# Designing a minibinder against a Bacteroidota thioredoxin domain-containing protein

Target sequence, possibly a single domain of the protein: MKFKILICIIFFIVSAQKSQSQNYQVYNFNQLEPLLNLKNDTTYVINFWATWCKPCIEEMPAFNQLHLNYISQKVAVILVSLDFGNNYQSRIYKFAQKHSLKPQIIILDDPKSNIWIDKVSPEWSGAIPATLIYNRNKRMFFEQSFNYKELEEKLKNFIE

Starting binder: QKEHPKFDFLKFQALLEEIKEKRLSKEEILEELKAFSRENQGEPIPEEFLEEVAEIVYDYLFIQ

Modelled complex:
């Protein structure tokens, strides 16, 4: 009896562990806002995107390469998805696997977008892709897509 | 200065509300997305991609 119970517990633990690896953290804007205002030595590269945004998808190799090249240099690349709908966890996961995305992915799910867009940057028109780069000394917002060279040039102004 | 392709998220949200109010079919949503895509600068968006977006929009607005 005790031996059979132990086998069932082990099988249950393995199954539960696998199911947890596919969920991205979901934020409303009040929960996200602290991440946009951290006061430490890290330079944050915060990209706003969605799987339904063609130009956003096309620039992802640049952010993936930036992450891989600068992760050891106190640079944190964070991809903030604006995806909607009941299946966005699965849709984002499939995209990330297909493109081997390495940066942290989080979801901003807040219906008051006209309010929080202004709070991210007063100059933001609400168009994506858009990127916030900041550290404790400098903050810049870019309403544009990037290739890697363009993105790296912007980052270097923060880490010199 | 280079022009960079964009997708206007606020205008897209306004389009979603119009689609919901008018209860557009998937085919009608696709035509609205084609029109919306033509207003953005940059490379033309393939119709196959817009078809997938139309499915996502329809499911979000009309399917639980």
């Amino acid at each position: 009896m005790k031996f059979k119970i132990l086998i069932c517990i082990i099988f249950f633990i393995v199954s539960a562990q696998k199911s947890q690896s596919q969920n991205y953290q979901v934020y409303n804007f009040n929960q996200l806002e602290p991440l946009l205002n951290l006061k430490n030595d890290t330079t944050y590269v915060i990209n706003f995107w969605a799987t339904w945004c063609k130009p956003c998808i096309e620039e992802m190799p640049a952010f993936n390469q930036l992450h891989l090249n600068y992760i050891s240099q106190k640079v944190a690349v964070i991809l903030v998805s604006l995806d909607f709908g009941n299946n966005y966890q699965s849709r984002i996961y499939k995209f990330a696997q297909k493109h081997s995305l390495k940066p942290q992915i989080i979801i901003l799910d807040d219906p008051k977008s006209n309010i929080w867009i202004d709070k991210v940057s007063p100059e933001w028109s609400g168009a994506i892709p858009a990127t916030l780069i900041y550290n404790r000394n400098k903050r810049m917002f870019f309403e544009q897509s990037f290739n890697y060279k363009e993105l790296e040039e912007k980052l270097k102004n923060f880490i010199e | 200065q280079k022009e960079h392709p964009k997708f206007d998220f606020l205008k897209f949200q306004a389009l979603l509300e119009e689609i919901k109010e008018k209860r557009l079919s998937k085919e009608e949503i696709l035509e609205e997305l084609k029109a919306f895509s033509r207003e953005n600068q940059g490379e033309p968006i393939p119709e196959e991609f817009l078809e997938e977006v139309a499915e996502i929009v329809y499911d979000y607005l009309f399917i639980q």

All structures and binding effects described here are computed predictions, not measurements.

## The N-terminal loop and the helices

The first mutant changes binder Phe7 to Tyr, Glu43 to Lys and Tyr60 to Phe. Of the two designs, the incumbent, here the starting sequence, is the better predicted binder. Its Phe7 rests against target Trp52, Cys53 and Ile128, where a hydroxyl may fit poorly, but the mutant has no reliable pose to show this.

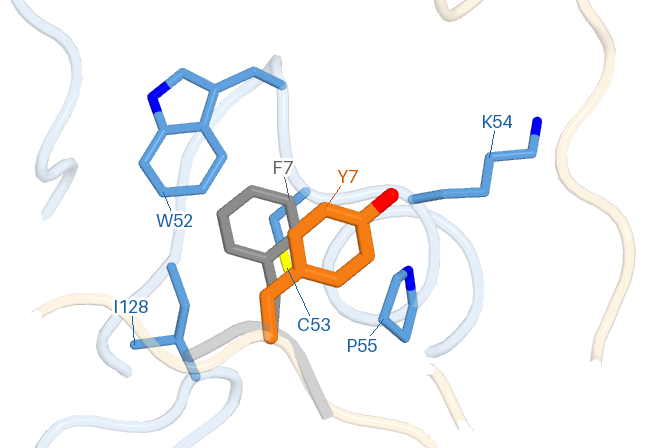
Phe7 to Tyr near target Trp52, Cys53 and Ile128, with the old side chain gray, the new one orange and target residues blue. Only one of the repeated predictions is pictured each time, with dashes for its possible hydrogen bonds; the text counts only contacts that most of the models share.

Changing His4 to Asn, Phe12 to Leu and Val57 to Met should weaken binding. His4 lies against target Gln144 and hydrogen-bonds to Ser145, whereas Asn only grazes Ser145. Leu12 and Met57 keep their aromatic partners, but contacts with target Ile128, Gly126 and Lys54 lapse elsewhere.

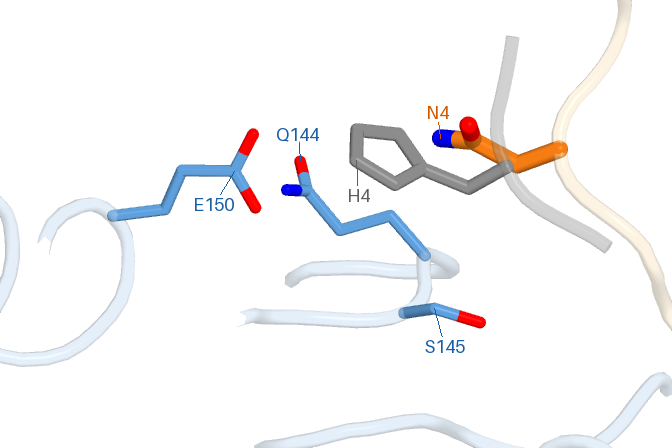
His4 to Asn beside target Gln144 and Ser145.

Phe12 to Arg, Tyr60 to Leu and Gln64 to Tyr are together predicted to be strongly affinity-reducing. No dependable pose emerges. Phe12 covers target Trp52 and Phe84, and Tyr60 covers Phe84 and Gly85, so the edits may strip aromatic packing from a nonpolar surface while bringing a charge to it.

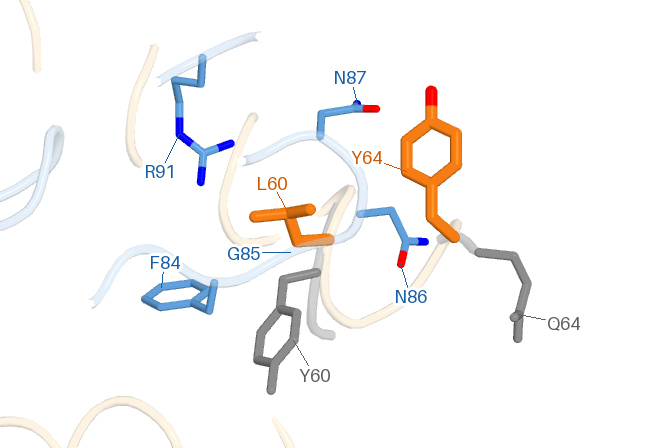
Tyr60 to Leu and Gln64 to Tyr, overlaid on the incumbent's pose near target Phe84, Gly85 and Asn86.

With Phe7 to Trp, Leu10 to Ala, Ile45 to Leu and Tyr60 to Trp, predicted affinity trails far behind the incumbent's. The pose is again uncertain. Two rings grow and may crowd their sites, while Ala is probably too short to replace Leu10 against target Ser113, Asn114, Ile117 and Gly126.

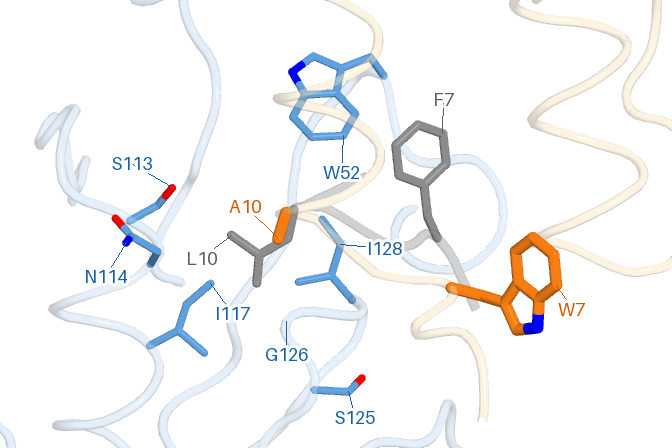
Phe7 to Trp and Leu10 to Ala, overlaid on the incumbent's pose near target Trp52, Ile117 and Ile128.

Combining Leu10 to Glu, Phe12 to Leu and Tyr60 to Leu seems to diminish modelled affinity sharply. The mutant cannot be placed with confidence. A carboxylate beside target Ile117 would be costly to bury, and both leucines offer Phe84 less surface than the rings they replace.

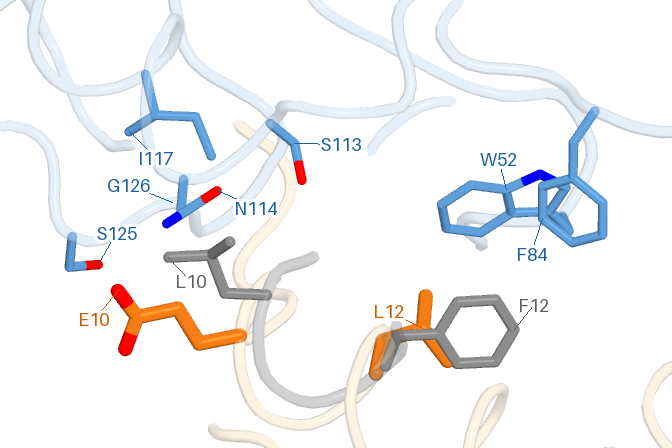
Leu10 to Glu and Phe12 to Leu, overlaid on the incumbent's pose near target Trp52, Phe84 and Ile117.

Between the incumbent and a mutant changing only Phe7 to Met, the better predicted binder is the mutant, which becomes the incumbent. Met retains the packing on target Trp52, Cys53 and Ile128 and the backbone hydrogen bond to Ile128. Its flexible chain may let the neighbouring loop settle: binder Pro44 gains a backbone bond to target Lys54, and Pro46 replaces Ile45 against that lysine. Binder Phe9 loses Trp52, however, and Gln13 loses its bond to Ser113.

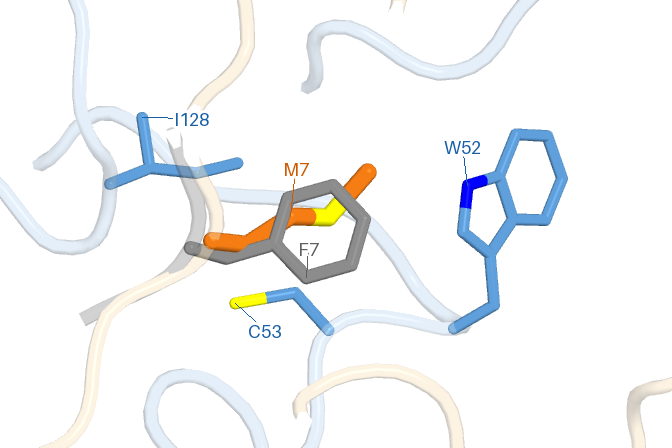
Phe7 to Met among target Trp52, Cys53 and Ile128.

Changing Asp8 to Glu should make binding much weaker. Both acids merely brush target Gly126 and Ala127, with Glu also reaching Ser125, so local contacts do not explain the drop. Among several shifts elsewhere, Pro44 loses its new bond to Lys54. Asp8 directly precedes helix 1 and may cap it better than Glu can.

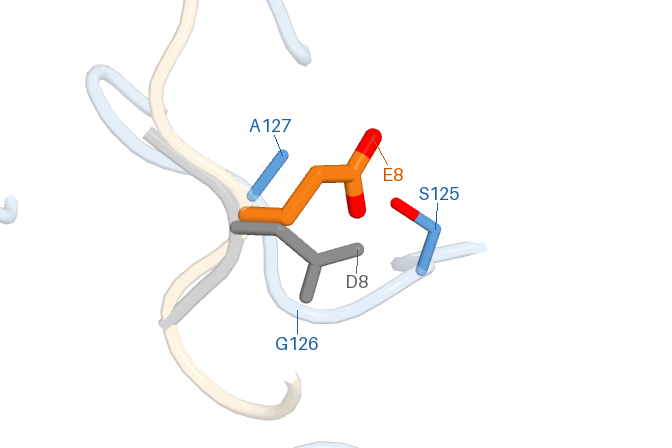
Asp8 to Glu beside target Ser125, Gly126 and Ala127.

## Helix 1 and the loop facing target Lys54

Phe9 to Tyr, Pro44 to Gly and Tyr60 to Phe are jointly predicted to be affinity-enhancing, and all three are carried forward. Tyr9 keeps target Leu82, Trp116 and the backbone bond to Gly126, while exchanging Ser113 for Ile128. Phe60 covers Phe84 and Gly85 as Tyr did. Gly44 preserves the backbone bond to Lys54, and binder Gly42 adds another hydrogen bond there, perhaps because the loop is more pliable. No edit can be credited alone.

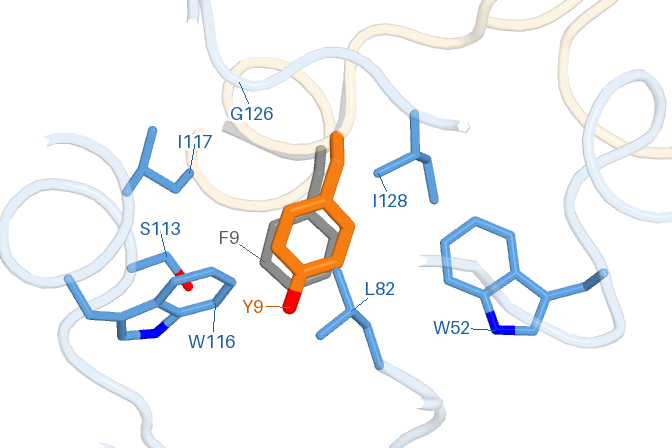
Phe9 to Tyr near target Leu82, Trp116 and Ile128.

The predicted affinity conferred by Glu43 to Gly roughly equals that of the incumbent, which stays. Glu43 now sits close to the like-charged target Glu58, whereas Gly only skims Pro55. Any relief of repulsion may be offset by losing the Gly42 bond to Lys54 and the Met7 contact with Ile128.

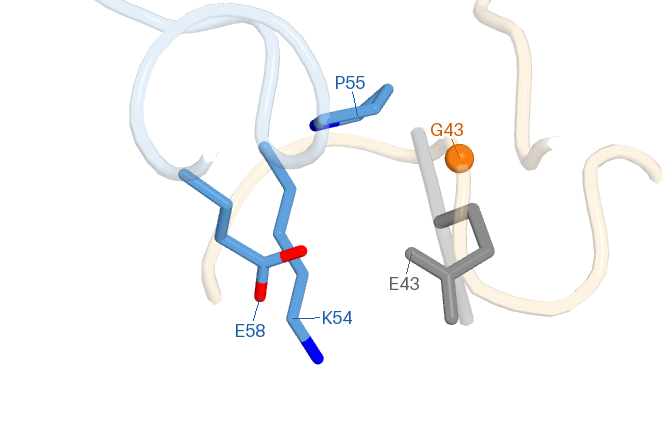
Glu43 to Gly near target Lys54, Pro55 and Glu58.

Tyr9 to Glu, Glu43 to Leu, Phe49 to Met and Glu52 to Leu together seem to reduce computed affinity greatly. No trustworthy pose results. The edits would put a charge among target Leu82, Trp116 and Ile128, take a ring away from target Trp52 and Ile57, and remove binder Glu52's salt bridge to Arg91.

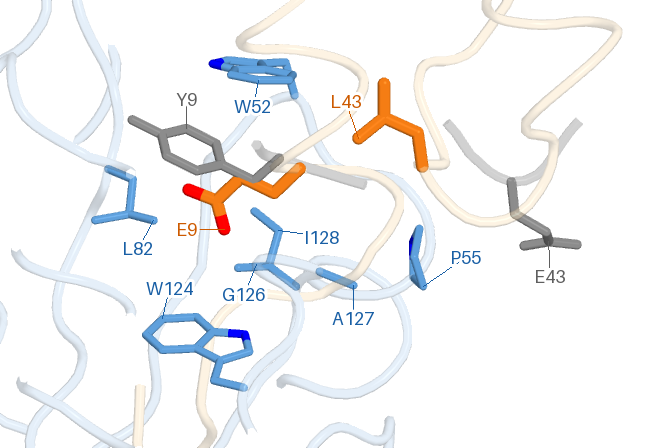
Tyr9 to Glu and Glu43 to Leu, overlaid on the incumbent's pose near target Pro55, Leu82 and Ile128.

Against a mutant changing Met7 to Ile, Glu43 to Leu and Pro46 to Arg, the incumbent is by far the better predicted binder. Branched Ile7 keeps its backbone bond to target Ile128 but packs on Pro55 instead of that residue. Leu43 makes little contact. Arg46 adds hydrogen bonds to the backbone of target Thr51 and Trp52, yet approaches the positive Lys98. This repulsion, and the loss of Leu10's backbone bond to Gly126, may outweigh the gains.

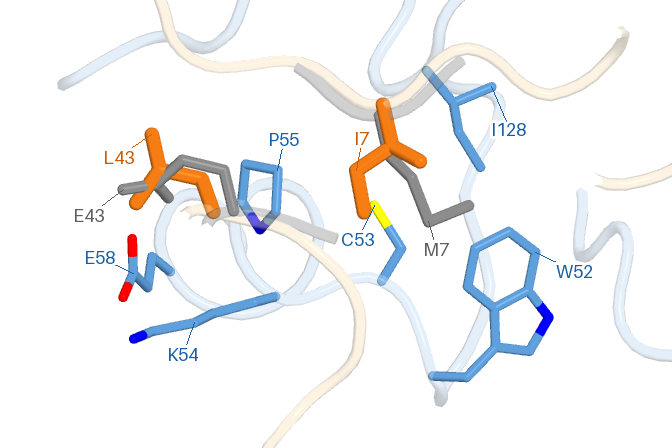
Met7 to Ile and Glu43 to Leu near target Trp52, Pro55 and Ile128.

Introducing Asp8 to His, Leu10 to Thr and Phe49 to His should weaken binding considerably. His8 packs on target Ala127, but Thr10 holds only Gly126, giving up Ser113, Asn114 and Ile117. His49 abandons target Trp52 and Ile57, and the Arg91 salt bridge disappears. The more polar replacements apparently leave hydrophobic surface uncovered.

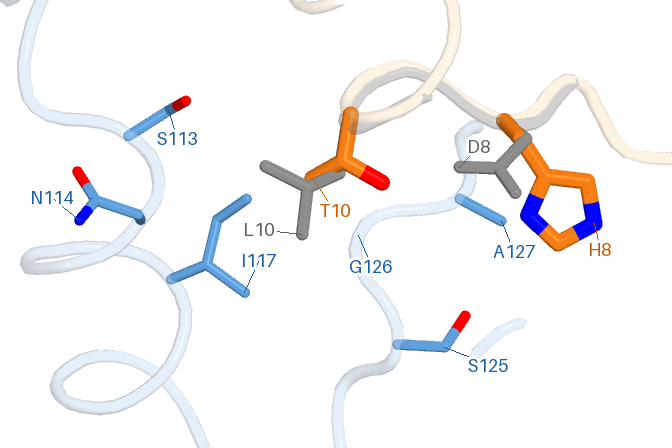
Leu10 to Thr and Asp8 to His near target Ile117, Gly126 and Ala127.

## The periphery and the hydrophobic contacts

Glu17 to Lys is predicted to be about affinity-neutral, and the incumbent stays. Neither side chain makes lasting contact with the target from this part of helix 1, which probably explains the indifference to charge.

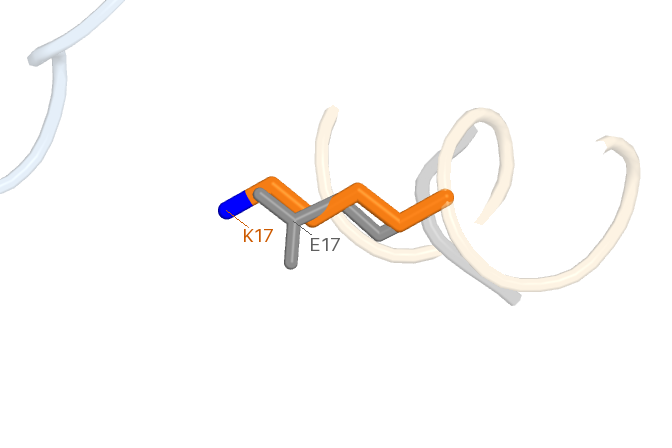
Glu17 to Lys, with no target residue close enough to be drawn.

With Glu3 to Lys, Glu17 to Lys, Asn40 to Gln and Glu43 to Gly, predicted affinity exceeds the incumbent's, and all four edits are adopted. The contacts do not account for this. Positions 3, 17 and 40 have no steady partner, and although Gly43 removes the charge near target Glu58, contacts with Pro55, Ile128 and Lys54 are lost elsewhere. Since Lys17 and Gly43 are each neutral alone, the benefit may come from the other two edits or the combination, perhaps through a less negative overall charge.

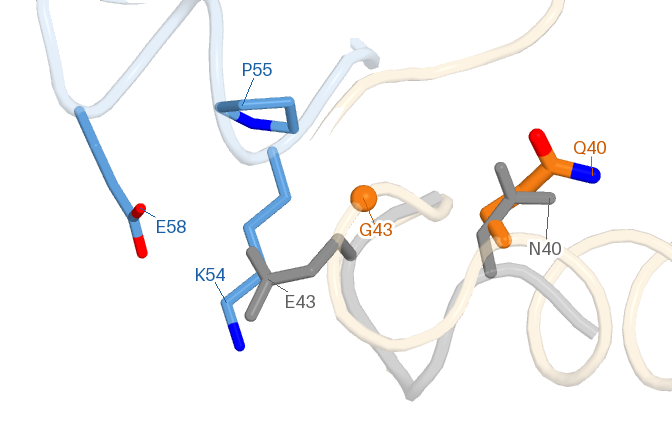
Glu43 to Gly and Asn40 to Gln, with target Lys54, Pro55 and Glu58.

Leu10 to Ala, Pro46 to Leu, Glu52 to Thr and Val57 to Asn seem to lower modelled affinity substantially. Like Thr before it, Ala10 retains only target Gly126. Thr52 forfeits the Arg91 salt bridge, and polar Asn57 leaves Phe84. Leu46 gains a backbone bond to target Trp52 and packing on Ile57, apparently too little to compensate.

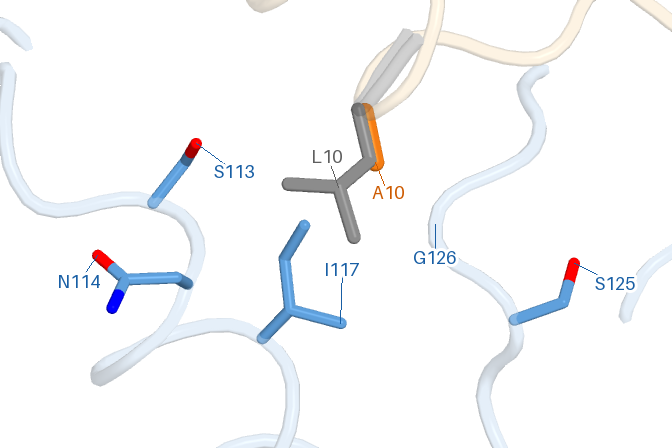
Leu10 to Ala near target Ser113, Asn114, Ile117 and Gly126.

Compared with a mutant changing Tyr9 to Phe, Leu10 to Glu, Phe12 to Trp and Ile45 to Phe, the incumbent is much the better predicted binder. The mutant has no reliable pose. Phe9 is accommodated in earlier designs, so the likelier causes are the charge at position 10 or crowding by two enlarged side chains around target Trp52.

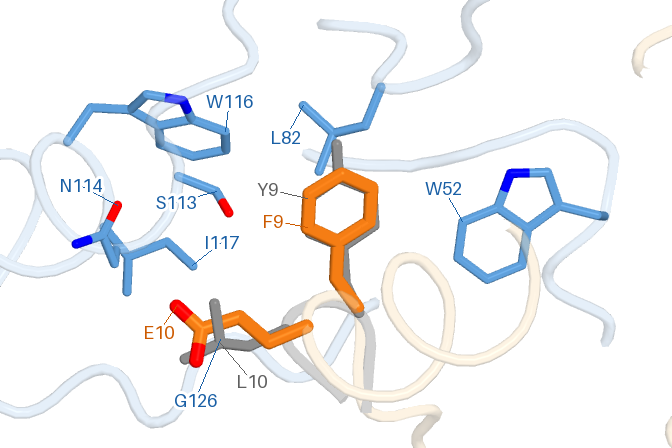
Tyr9 to Phe and Leu10 to Glu, overlaid on the incumbent's pose near target Leu82, Trp116 and Ile117.

## The interface as a whole

The best design carries Lys3, Met7, Tyr9, Lys17, Gln40, Gly43, Gly44 and Phe60. It has a confidently modelled interface and is predicted to bind far better than the start.

Its sequence is: QKKHPKMDYLKFQALLKEIKEKRLSKEEILEELKAFSREQQGGGIPEEFLEEVAEIVYDFLFIQ

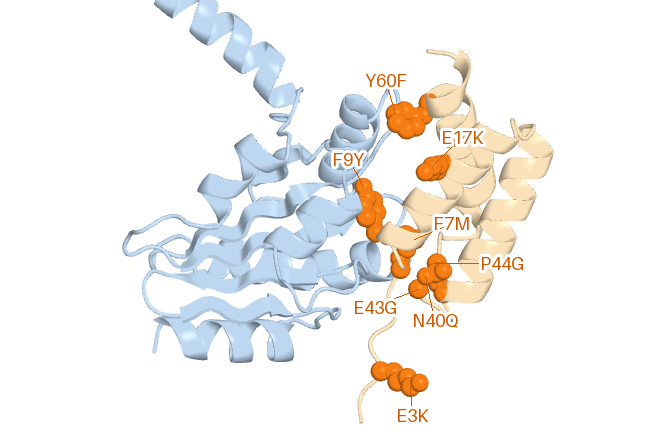
The final complex, with the target pale blue, the binder pale orange and side chains that differ from the start as orange spheres.

The predictions favor broad nonpolar coverage of target Trp52 and Phe84. Binder Phe12 bridges the two. Met7, Ile45, Pro46, Phe49 and Val53 surround Trp52, while Leu16, Ile56, Val57 and Phe60 cover Phe84. At position 7, flexible Met is preferred to Phe. Position 9 suits an aromatic ring against target Leu82 and Trp116, and position 10 suits Leu, which reaches Ile117. Every mutant replacing Leu10 fares far worse, though always alongside other edits.

Around this core, the favored design makes backbone hydrogen bonds from positions 7, 9, 10 and 44 to target Ile128, Gly126 and Lys54. Binder His4 bonds to Ser145, and Lys6 and Glu52 form salt bridges with target Glu143 and Arg91, respectively.

The predictions argue against lengthening Asp8 to Glu, despite its faint contacts. Less directly, since the evidence comes from combined edits, they disfavor charged, small or polar residues at the hydrophobic positions, bulkier rings at 7, 12 and 60, and a positive charge at 46 near target Lys98.